# Nanobody substitutions at the surface of a prolyl isomerase

The target was a bacterial peptidyl-prolyl cis-trans isomerase.

Target sequence: MAEITTESGLIYEDVTPGTGDEAKAGQRVSVHYTGWLTDGTKFDSSKDRNDPFAFPLGAGHVIKGWDEGVQGMKTGGVRKLTIPPHLGYGARGAGGVIPPNATLVFEVELLQVS

Starting nanobody, numbered sequentially rather than by an antibody scheme: DVQLVESGGGLVQAGGSLRLSCAASGFTVGLYYMYWGRQAPGKGREWVSGIMAGSDTTAYASSVKGRFTISRDNAKNTLYLQMNNLKPEDTALYYCARRIIVSVEDIYWGQGTQVTVSS

Predicted complex (target, then binder):
Amino acid sequence: MAEITTESGLIYEDVTPGTGDEAKAGQRVSVHYTGWLTDGTKFDSSKDRNDPFAFPLGAGHVIKGWDEGVQGMKTGGVRKLTIPPHLGYGARGAGGVIPPNATLVFEVELLQVS
Amino acid sequence: DVQLVESGGGLVQAGGSLRLSCAASGFTVGLYYMYWGRQAPGKGREWVSGIMAGSDTTAYASSVKGRFTISRDNAKNTLYLQMNNLKPEDTALYYCARRIIVSVEDIYWGQGTQVTVSS
């Protein structure tokens, strides 16, 4: 599907449209994900540890690009997120893994909404 | 259930070496981003060194690069920090941590091990 750029600067593309329940702010979601830097360096993956990640959507428990980008996904769907620094870790970066002013790329698979 | 227990700290003269250990339980160390941080008296926590999940890719704070080496032993489920050429400014409580990078929560820390470097 085509890439969409939101007003915040988030870019997303539904790689696989979901068919199940839609993720909305205020719900708890469970996902599989893989994250990369723009040079292709993988920095994290829940699939590698076979351990889905669950969080309350829209509540500031994850980076802003995720709180925005996961909303509207449907269960069974896969969405690619391209997250500019202000929706990620900004100028500060994270833990020596995410450099300052990094754009982040994720593939997020929505497994469950509850 | 998740526990991190640091050891290996102590008093050492400047120029000396120490090796810190972080024994992990409740999860597999090699499957998560793991890091060492430190907190000097009266200061905030400082990230020191990290090691990527599933690889030997490592990163270091500029203040320790070339002197400290992070490693892990997946068979022992243990993270290490080899600290060489220690300086008084390295004096701090050192702790290991597990993190899911995208989360602003779900950070697990150990209790820490004290490193004191005398001049």

Every structure and every change in binding here was predicted, not measured.

## 1. M52L + E105T

The prediction was that M52L + E105T strengthened binding. In CDR2, leucine kept methionine's contacts with the target's F43 and V97. In CDR3, threonine stayed against the target's H61 but lacked glutamate's hydrogen bond to it. The contacts did not explain the gain, and neither substitution could be credited alone. This mutant became the working design.

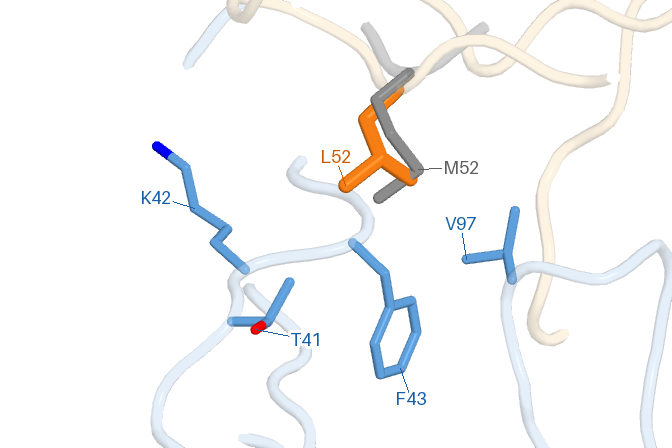
M52L near target T41, K42, F43 and V97, with the old side chain in gray, the new one in orange and target residues in blue. Only one of the repeated predictions is pictured each time, with dashes for its possible hydrogen bonds; a bond that most other predictions lack is treated as absent in the text.

## 2. Y33S + I101N

Per the model, Y33S + I101N probably impaired recognition of the target. The binder's Y33 had touched target V97 and hydrogen-bonded to the G95 backbone, while its I101 had rested against target F43 and I98. Both new side chains bonded to the F43 backbone, giving up G95, V97 and I98. Those bonds may have been poor compensation for the nonpolar contact lost.

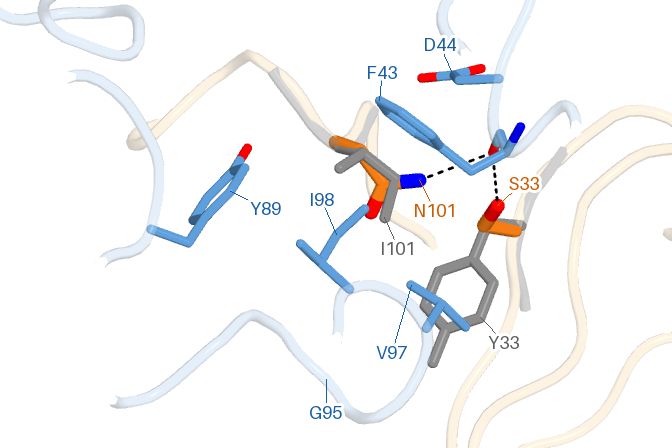
Y33S and I101N with target F43, D44, Y89, G95, V97 and I98.

## 3. L52N + V104L

Predicted affinity for L52N + V104L showed no real departure from the working design. Asparagine kept the target's V97 but lost F43. Leucine at 104 preserved the backbone bond to target H61 and reached further, to V62, I63 and Y89. A loss at one site may have offset a gain at the other, or both may have mattered little. Neither substitution was kept.

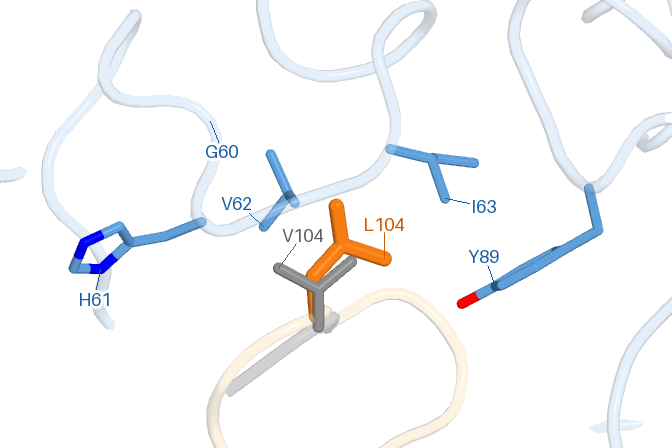
V104L with target G60, H61, V62, I63 and Y89.

## 4. Y33F + T105H

Modelled binding strength for Y33F + T105H seemed lower than for the working design. Phenylalanine lay against target G95 and V97 but had no hydroxyl to bond with the G95 backbone. Histidine touched target H61 as threonine had, while the binder's S103 lost its bond to the H61 backbone. Either missing hydrogen bond could have contributed.

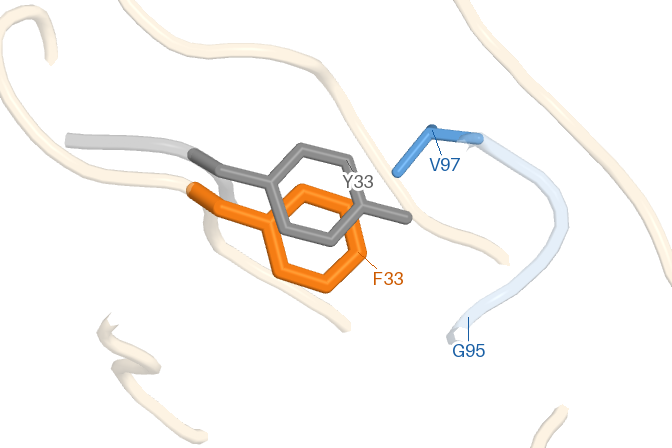
Y33F beside target G95 and V97.

## 5. V102W

For V102W, computed binding to the target was much lower. Valine had sat in a hydrophobic pocket formed by the target's F53, I63, W66 and F106. Tryptophan kept the backbone bond to I63 but left F53 and spread to the target's Y33, F43 and D44, and the binder's neighboring I101 lost contact with F43. The large ring probably did not fit without disturbing the loop.

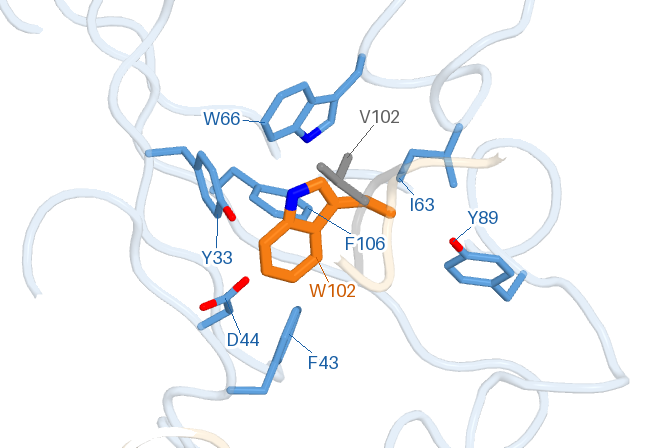
V102W among target Y33, F43, D44, I63, W66, Y89 and F106.

## 6. L52D

In the L52D mutant, predicted recognition of the target was far poorer than in the working design. Leucine had covered the target's F43 and V97, whereas aspartate only grazed V97. A short, charged side chain offers little to such a nonpolar patch, and partly stripping water from its carboxylate was probably costly too.

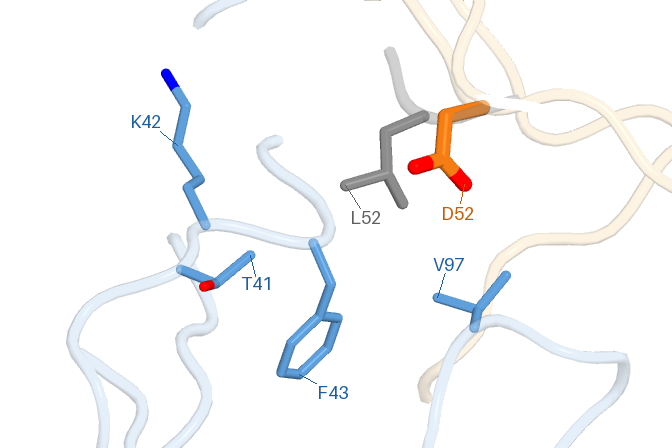
L52D near target T41, K42, F43 and V97.

## 7. L31I + L52I

The expectation from the model was that L31I + L52I weakened binding. In CDR1, isoleucine met the target's R49 just as leucine had. At binder position 52, it held on to target V97 but lost F43. Isoleucine branches closer to the backbone than leucine, which could have altered the fit at either site.

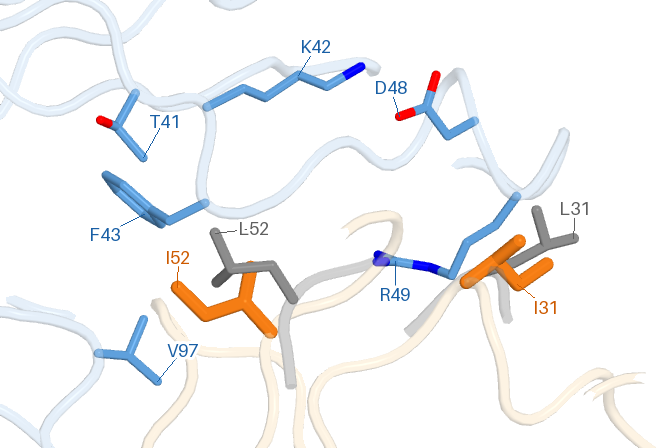
L31I and L52I with target F43, D48, R49 and V97.

## 8. L52I

According to the model, L52I alone probably left recognition intact. This time isoleucine reached both F43 and V97 on the target, as leucine did. The previous decline therefore seemed to come from L31I or from the pairing. The working design kept L52.

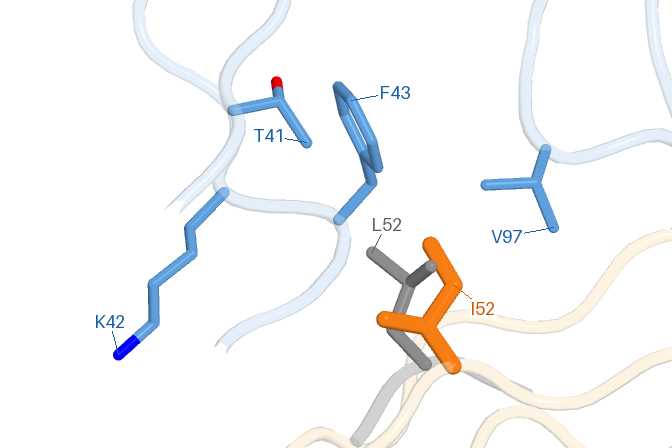
L52I near target T41, K42, F43 and V97.

## 9. L52E

Computed affinity for L52E declined from that of the working design. Like aspartate, glutamate lost the target's F43 and made only glancing contact with V97. Its penalty was smaller, perhaps because the longer chain let the charge sit nearer to water. Both acids appeared ill suited to this hydrophobic patch.

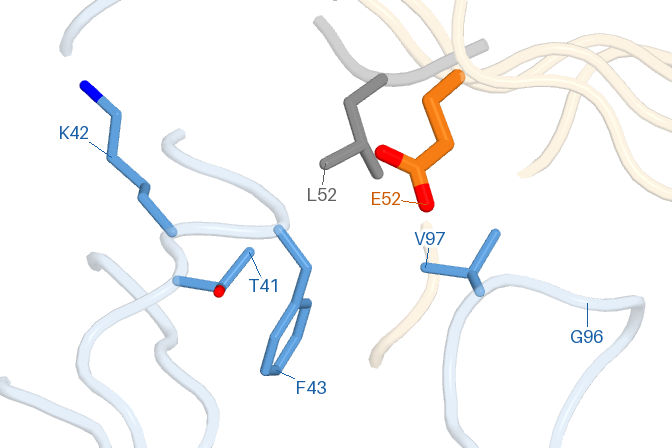
L52E near target T41, K42, F43, G96 and V97.

## 10. A59L

Predicted binding strength for A59L seemed level with the working design. The CDR2 alanine had just brushed target G96, and leucine extended to V97. That extra contact brought no evident benefit, possibly because the binder's Y33 and L52 already covered V97. Alanine stayed.

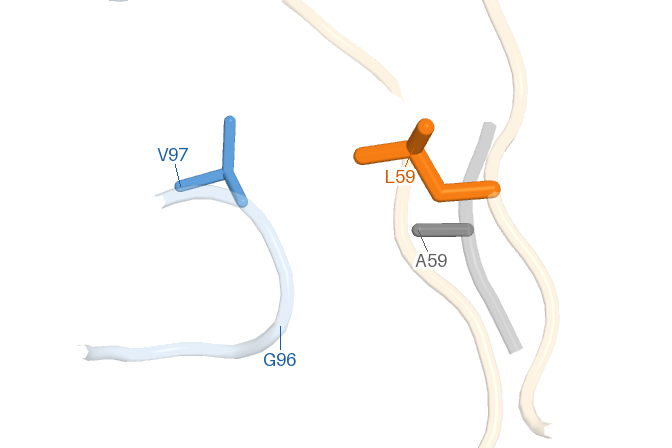
A59L beside target G96 and V97.

## 11. L31V + L52I

For L31V + L52I, modelled binding held steady. Valine maintained the contact with target R49, and isoleucine those with F43 and V97. Since valine also branches near the backbone, branching alone could not account for the decline with L31I + L52I. Keeping F43 may have made the difference. The working design was unchanged.

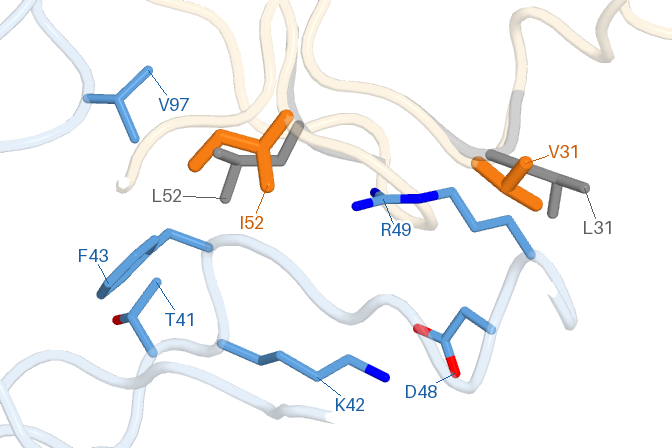
L31V and L52I with target F43, D48, R49 and V97.

## 12. V102R

In the V102R mutant, recognition was predicted to be far poorer than in the working design. The binder could not be placed reliably, so there were no new contacts to interpret. Valine had been surrounded by the target's F53, I63, W66 and F106, and a long, positively charged side chain was presumably a poor match for that pocket.

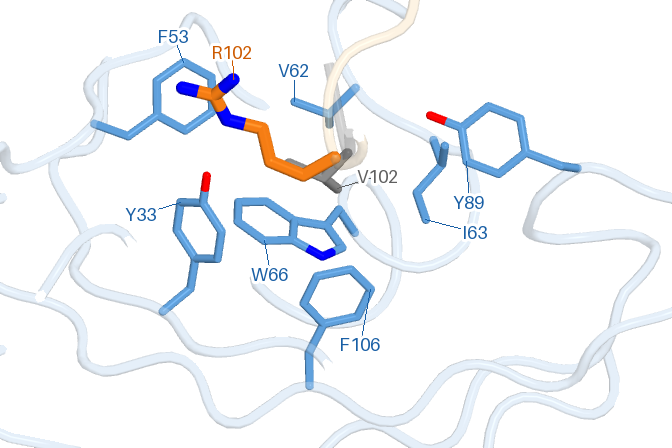
V102R with target F53, V62, I63, W66 and F106.

## 13. I100T

The model's estimate was that I100T left binding about the same. Threonine leaned on the target's F53 as isoleucine had. This CDR3 position apparently tolerated a smaller, more polar residue that was still uncharged and similarly branched. The substitution was not carried forward.

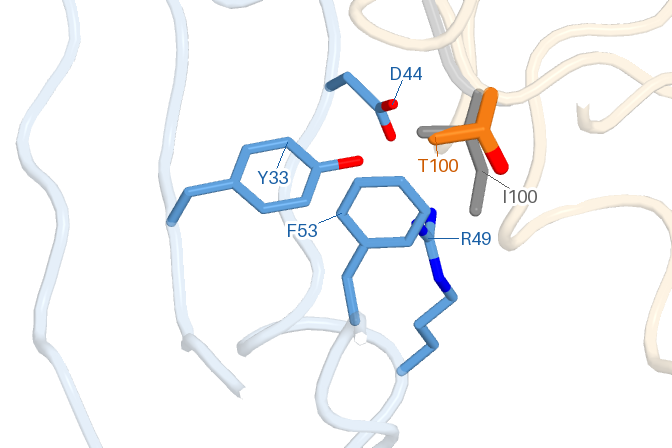
I100T with target Y33, D44, R49 and F53.

## 14. I101M

Per the model, I101M probably enhanced recognition of the target. Methionine retained the contacts with target F43 and I98 and the backbone hydrogen bonds to D44 and Y89, and it also reached A94. Its flexible, unbranched chain may have followed this surface more closely.

Nearby hydrogen bonds shifted as well. The target's Y89 gained one from the backbone of binder V102 and lost one from binder R99, while the binder's W47 lost its bond to the target's G95 backbone. Neither lost bond seemed essential. I101M joined the working design.

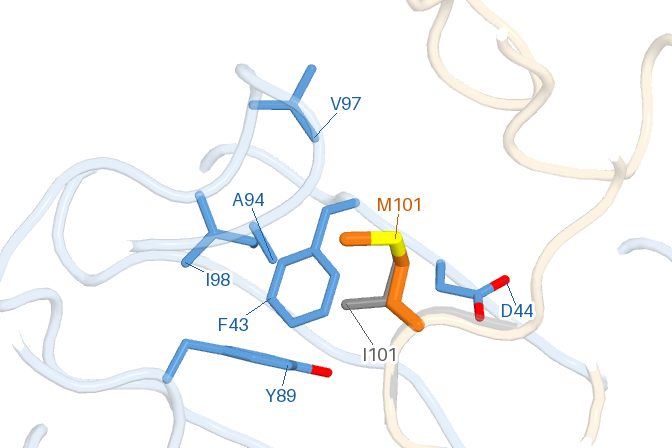
I101M among target F43, D44, Y89, A94, V97 and I98.

## 15. L52F + M101Y

Predicted affinity for L52F + M101Y fell sharply from that of the working design. Phenylalanine kept target V97 but exchanged F43 for T41. Tyrosine kept methionine's partners and also pressed against target D44 and V97. Around them, binder Y33 and A59 lost their packing with target G95 and G96, respectively, and binder V102 lost its backbone bond to target Y89. The rings may have crowded the interface, though their effects could not be separated.

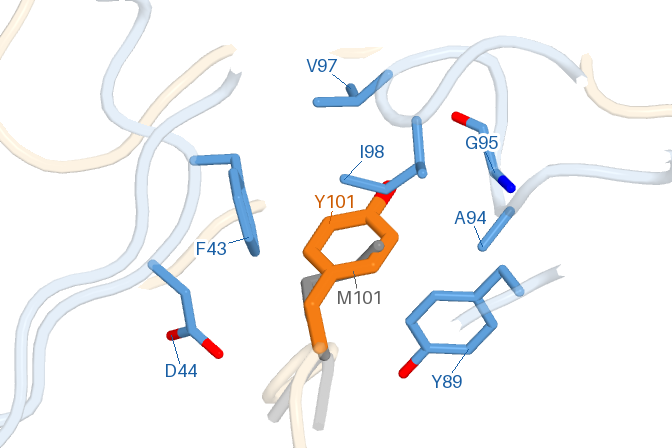
M101Y among target F43, D44, Y89, A94, V97 and I98.

## 16. V104Y

Computed binding strength for V104Y seemed higher than for the working design. Valine had touched only the target's H61. Tyrosine kept that contact and the backbone bond while extending across V62 and I63, and the binder's D106 came against target F53. There was apparently room here for a broad ring. Leucine had reached these residues too without a net gain, but its pairing with L52N clouded the comparison. V104Y was carried forward.

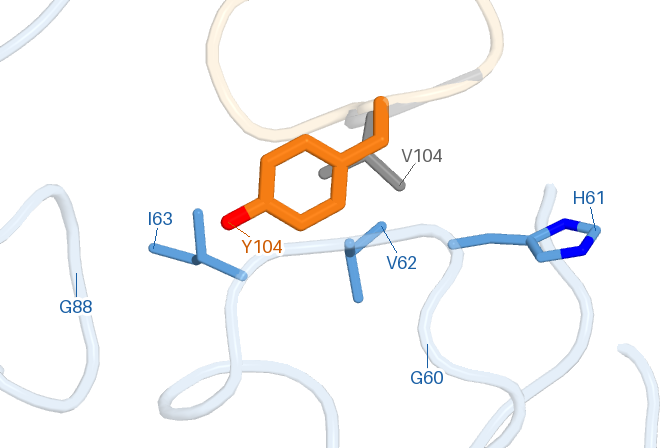
V104Y with target G60, H61, V62, I63 and G88.

## 17. I100E

For I100E, predicted binding was much lower. Glutamate kept isoleucine's contact with target F53, hydrogen-bonded to the target's Y33 and formed a salt bridge with its R49. However, it also brought a negative charge close to target D44, and the binder's V102 shifted its packing from target I63 to F53. Since neutral threonine had been tolerated, repulsion and the cost of burying a charge probably outweighed the new bonds.

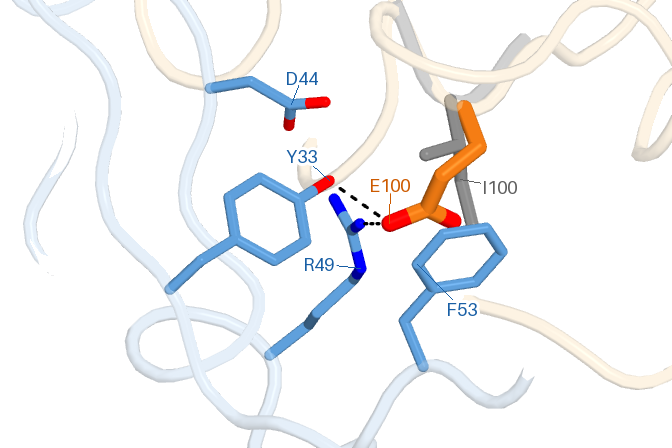
I100E with target Y33, D44, R49 and F53.

## 18. Y33H + D106E

In the Y33H + D106E mutant, modelled recognition was far poorer than in the working design. Histidine left the target's G95 and V97 for F43 and D44, bonding to the F43 backbone. The binder's L52 lost contact with F43, and its L31 lost a backbone bond to target R49. Glutamate at 106 touched target F53 as aspartate had. The contacts pointed toward Y33H as the likelier cause, but it was not tested alone.

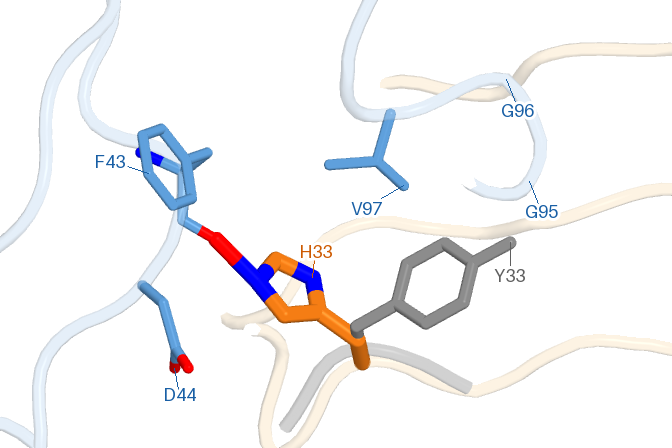
Y33H with target F43, D44, G95, G96 and V97.

## 19. Y33W

The prediction was that Y33W greatly weakened binding. Tryptophan still lay against the target's G95 and V97, but the hydrogen bond to the G95 backbone disappeared. An aromatic ring alone seemed insufficient, suggesting that tyrosine's size and well-placed hydroxyl suited this loop. The binder kept Y33.

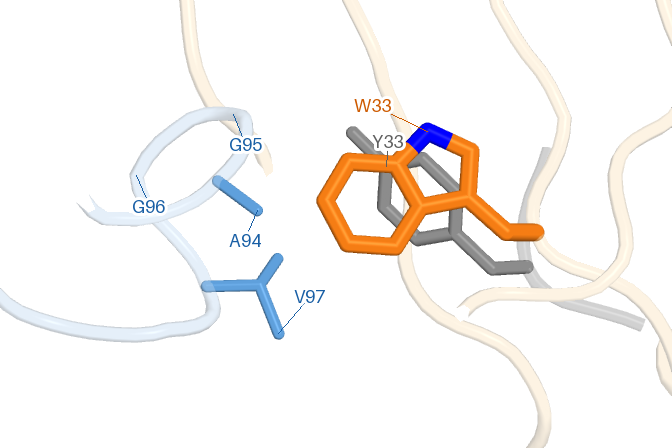
Y33W beside target A94, G95, G96 and V97.

## What the predictions favored

The best design carried M52L + I101M + V104Y + E105T, and its predicted binding was far better than that of the start, with a confidently modelled interface.

Final sequence: DVQLVESGGGLVQAGGSLRLSCAASGFTVGLYYMYWGRQAPGKGREWVSGILAGSDTTAYASSVKGRFTISRDNAKNTLYLQMNNLKPEDTALYYCARRIMVSYTDIYWGQGTQVTVSS

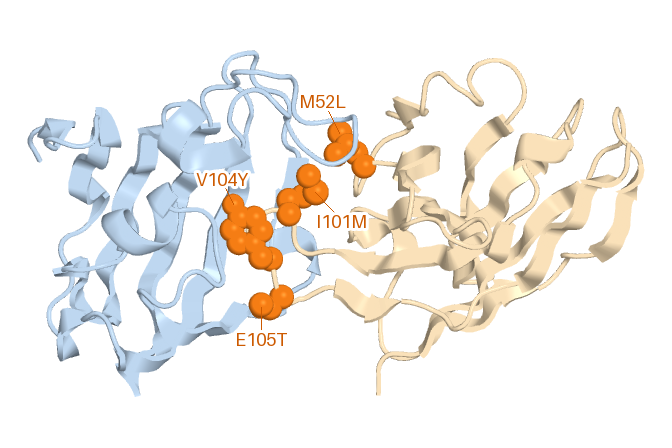
The whole final complex, with the target in pale blue, the binder in pale orange and side chains that differ from the start as orange spheres.

CDR3 carried much of the interface, with its backbone hydrogen-bonded to the target's D44, H61, I63 and Y89. Along that loop, the predictions favored flexible, nonpolar methionine at 101 against target F43, A94 and I98, compact valine at 102 in the pocket by W66 and F106, and tyrosine at 104 across H61 to I63. Binder position 100 accepted uncharged isoleucine or threonine beside target F53. Threonine at 105 was supported only as part of a pair with M52L.

Outside CDR3, the predictions favored tyrosine at binder position 33, bonded to the target's G95 backbone, and leucine or isoleucine at 52, covering target F43 and V97. Every mutant that replaced the binder's Y33 fared worse.

They argued against acids at binder positions 52 and 100, a bulky or charged residue at 102, and aromatic rings at 52 and 101 together. Extra contacts, even a salt bridge, were no guarantee of stronger predicted binding when a side chain's size or charge did not suit its surroundings.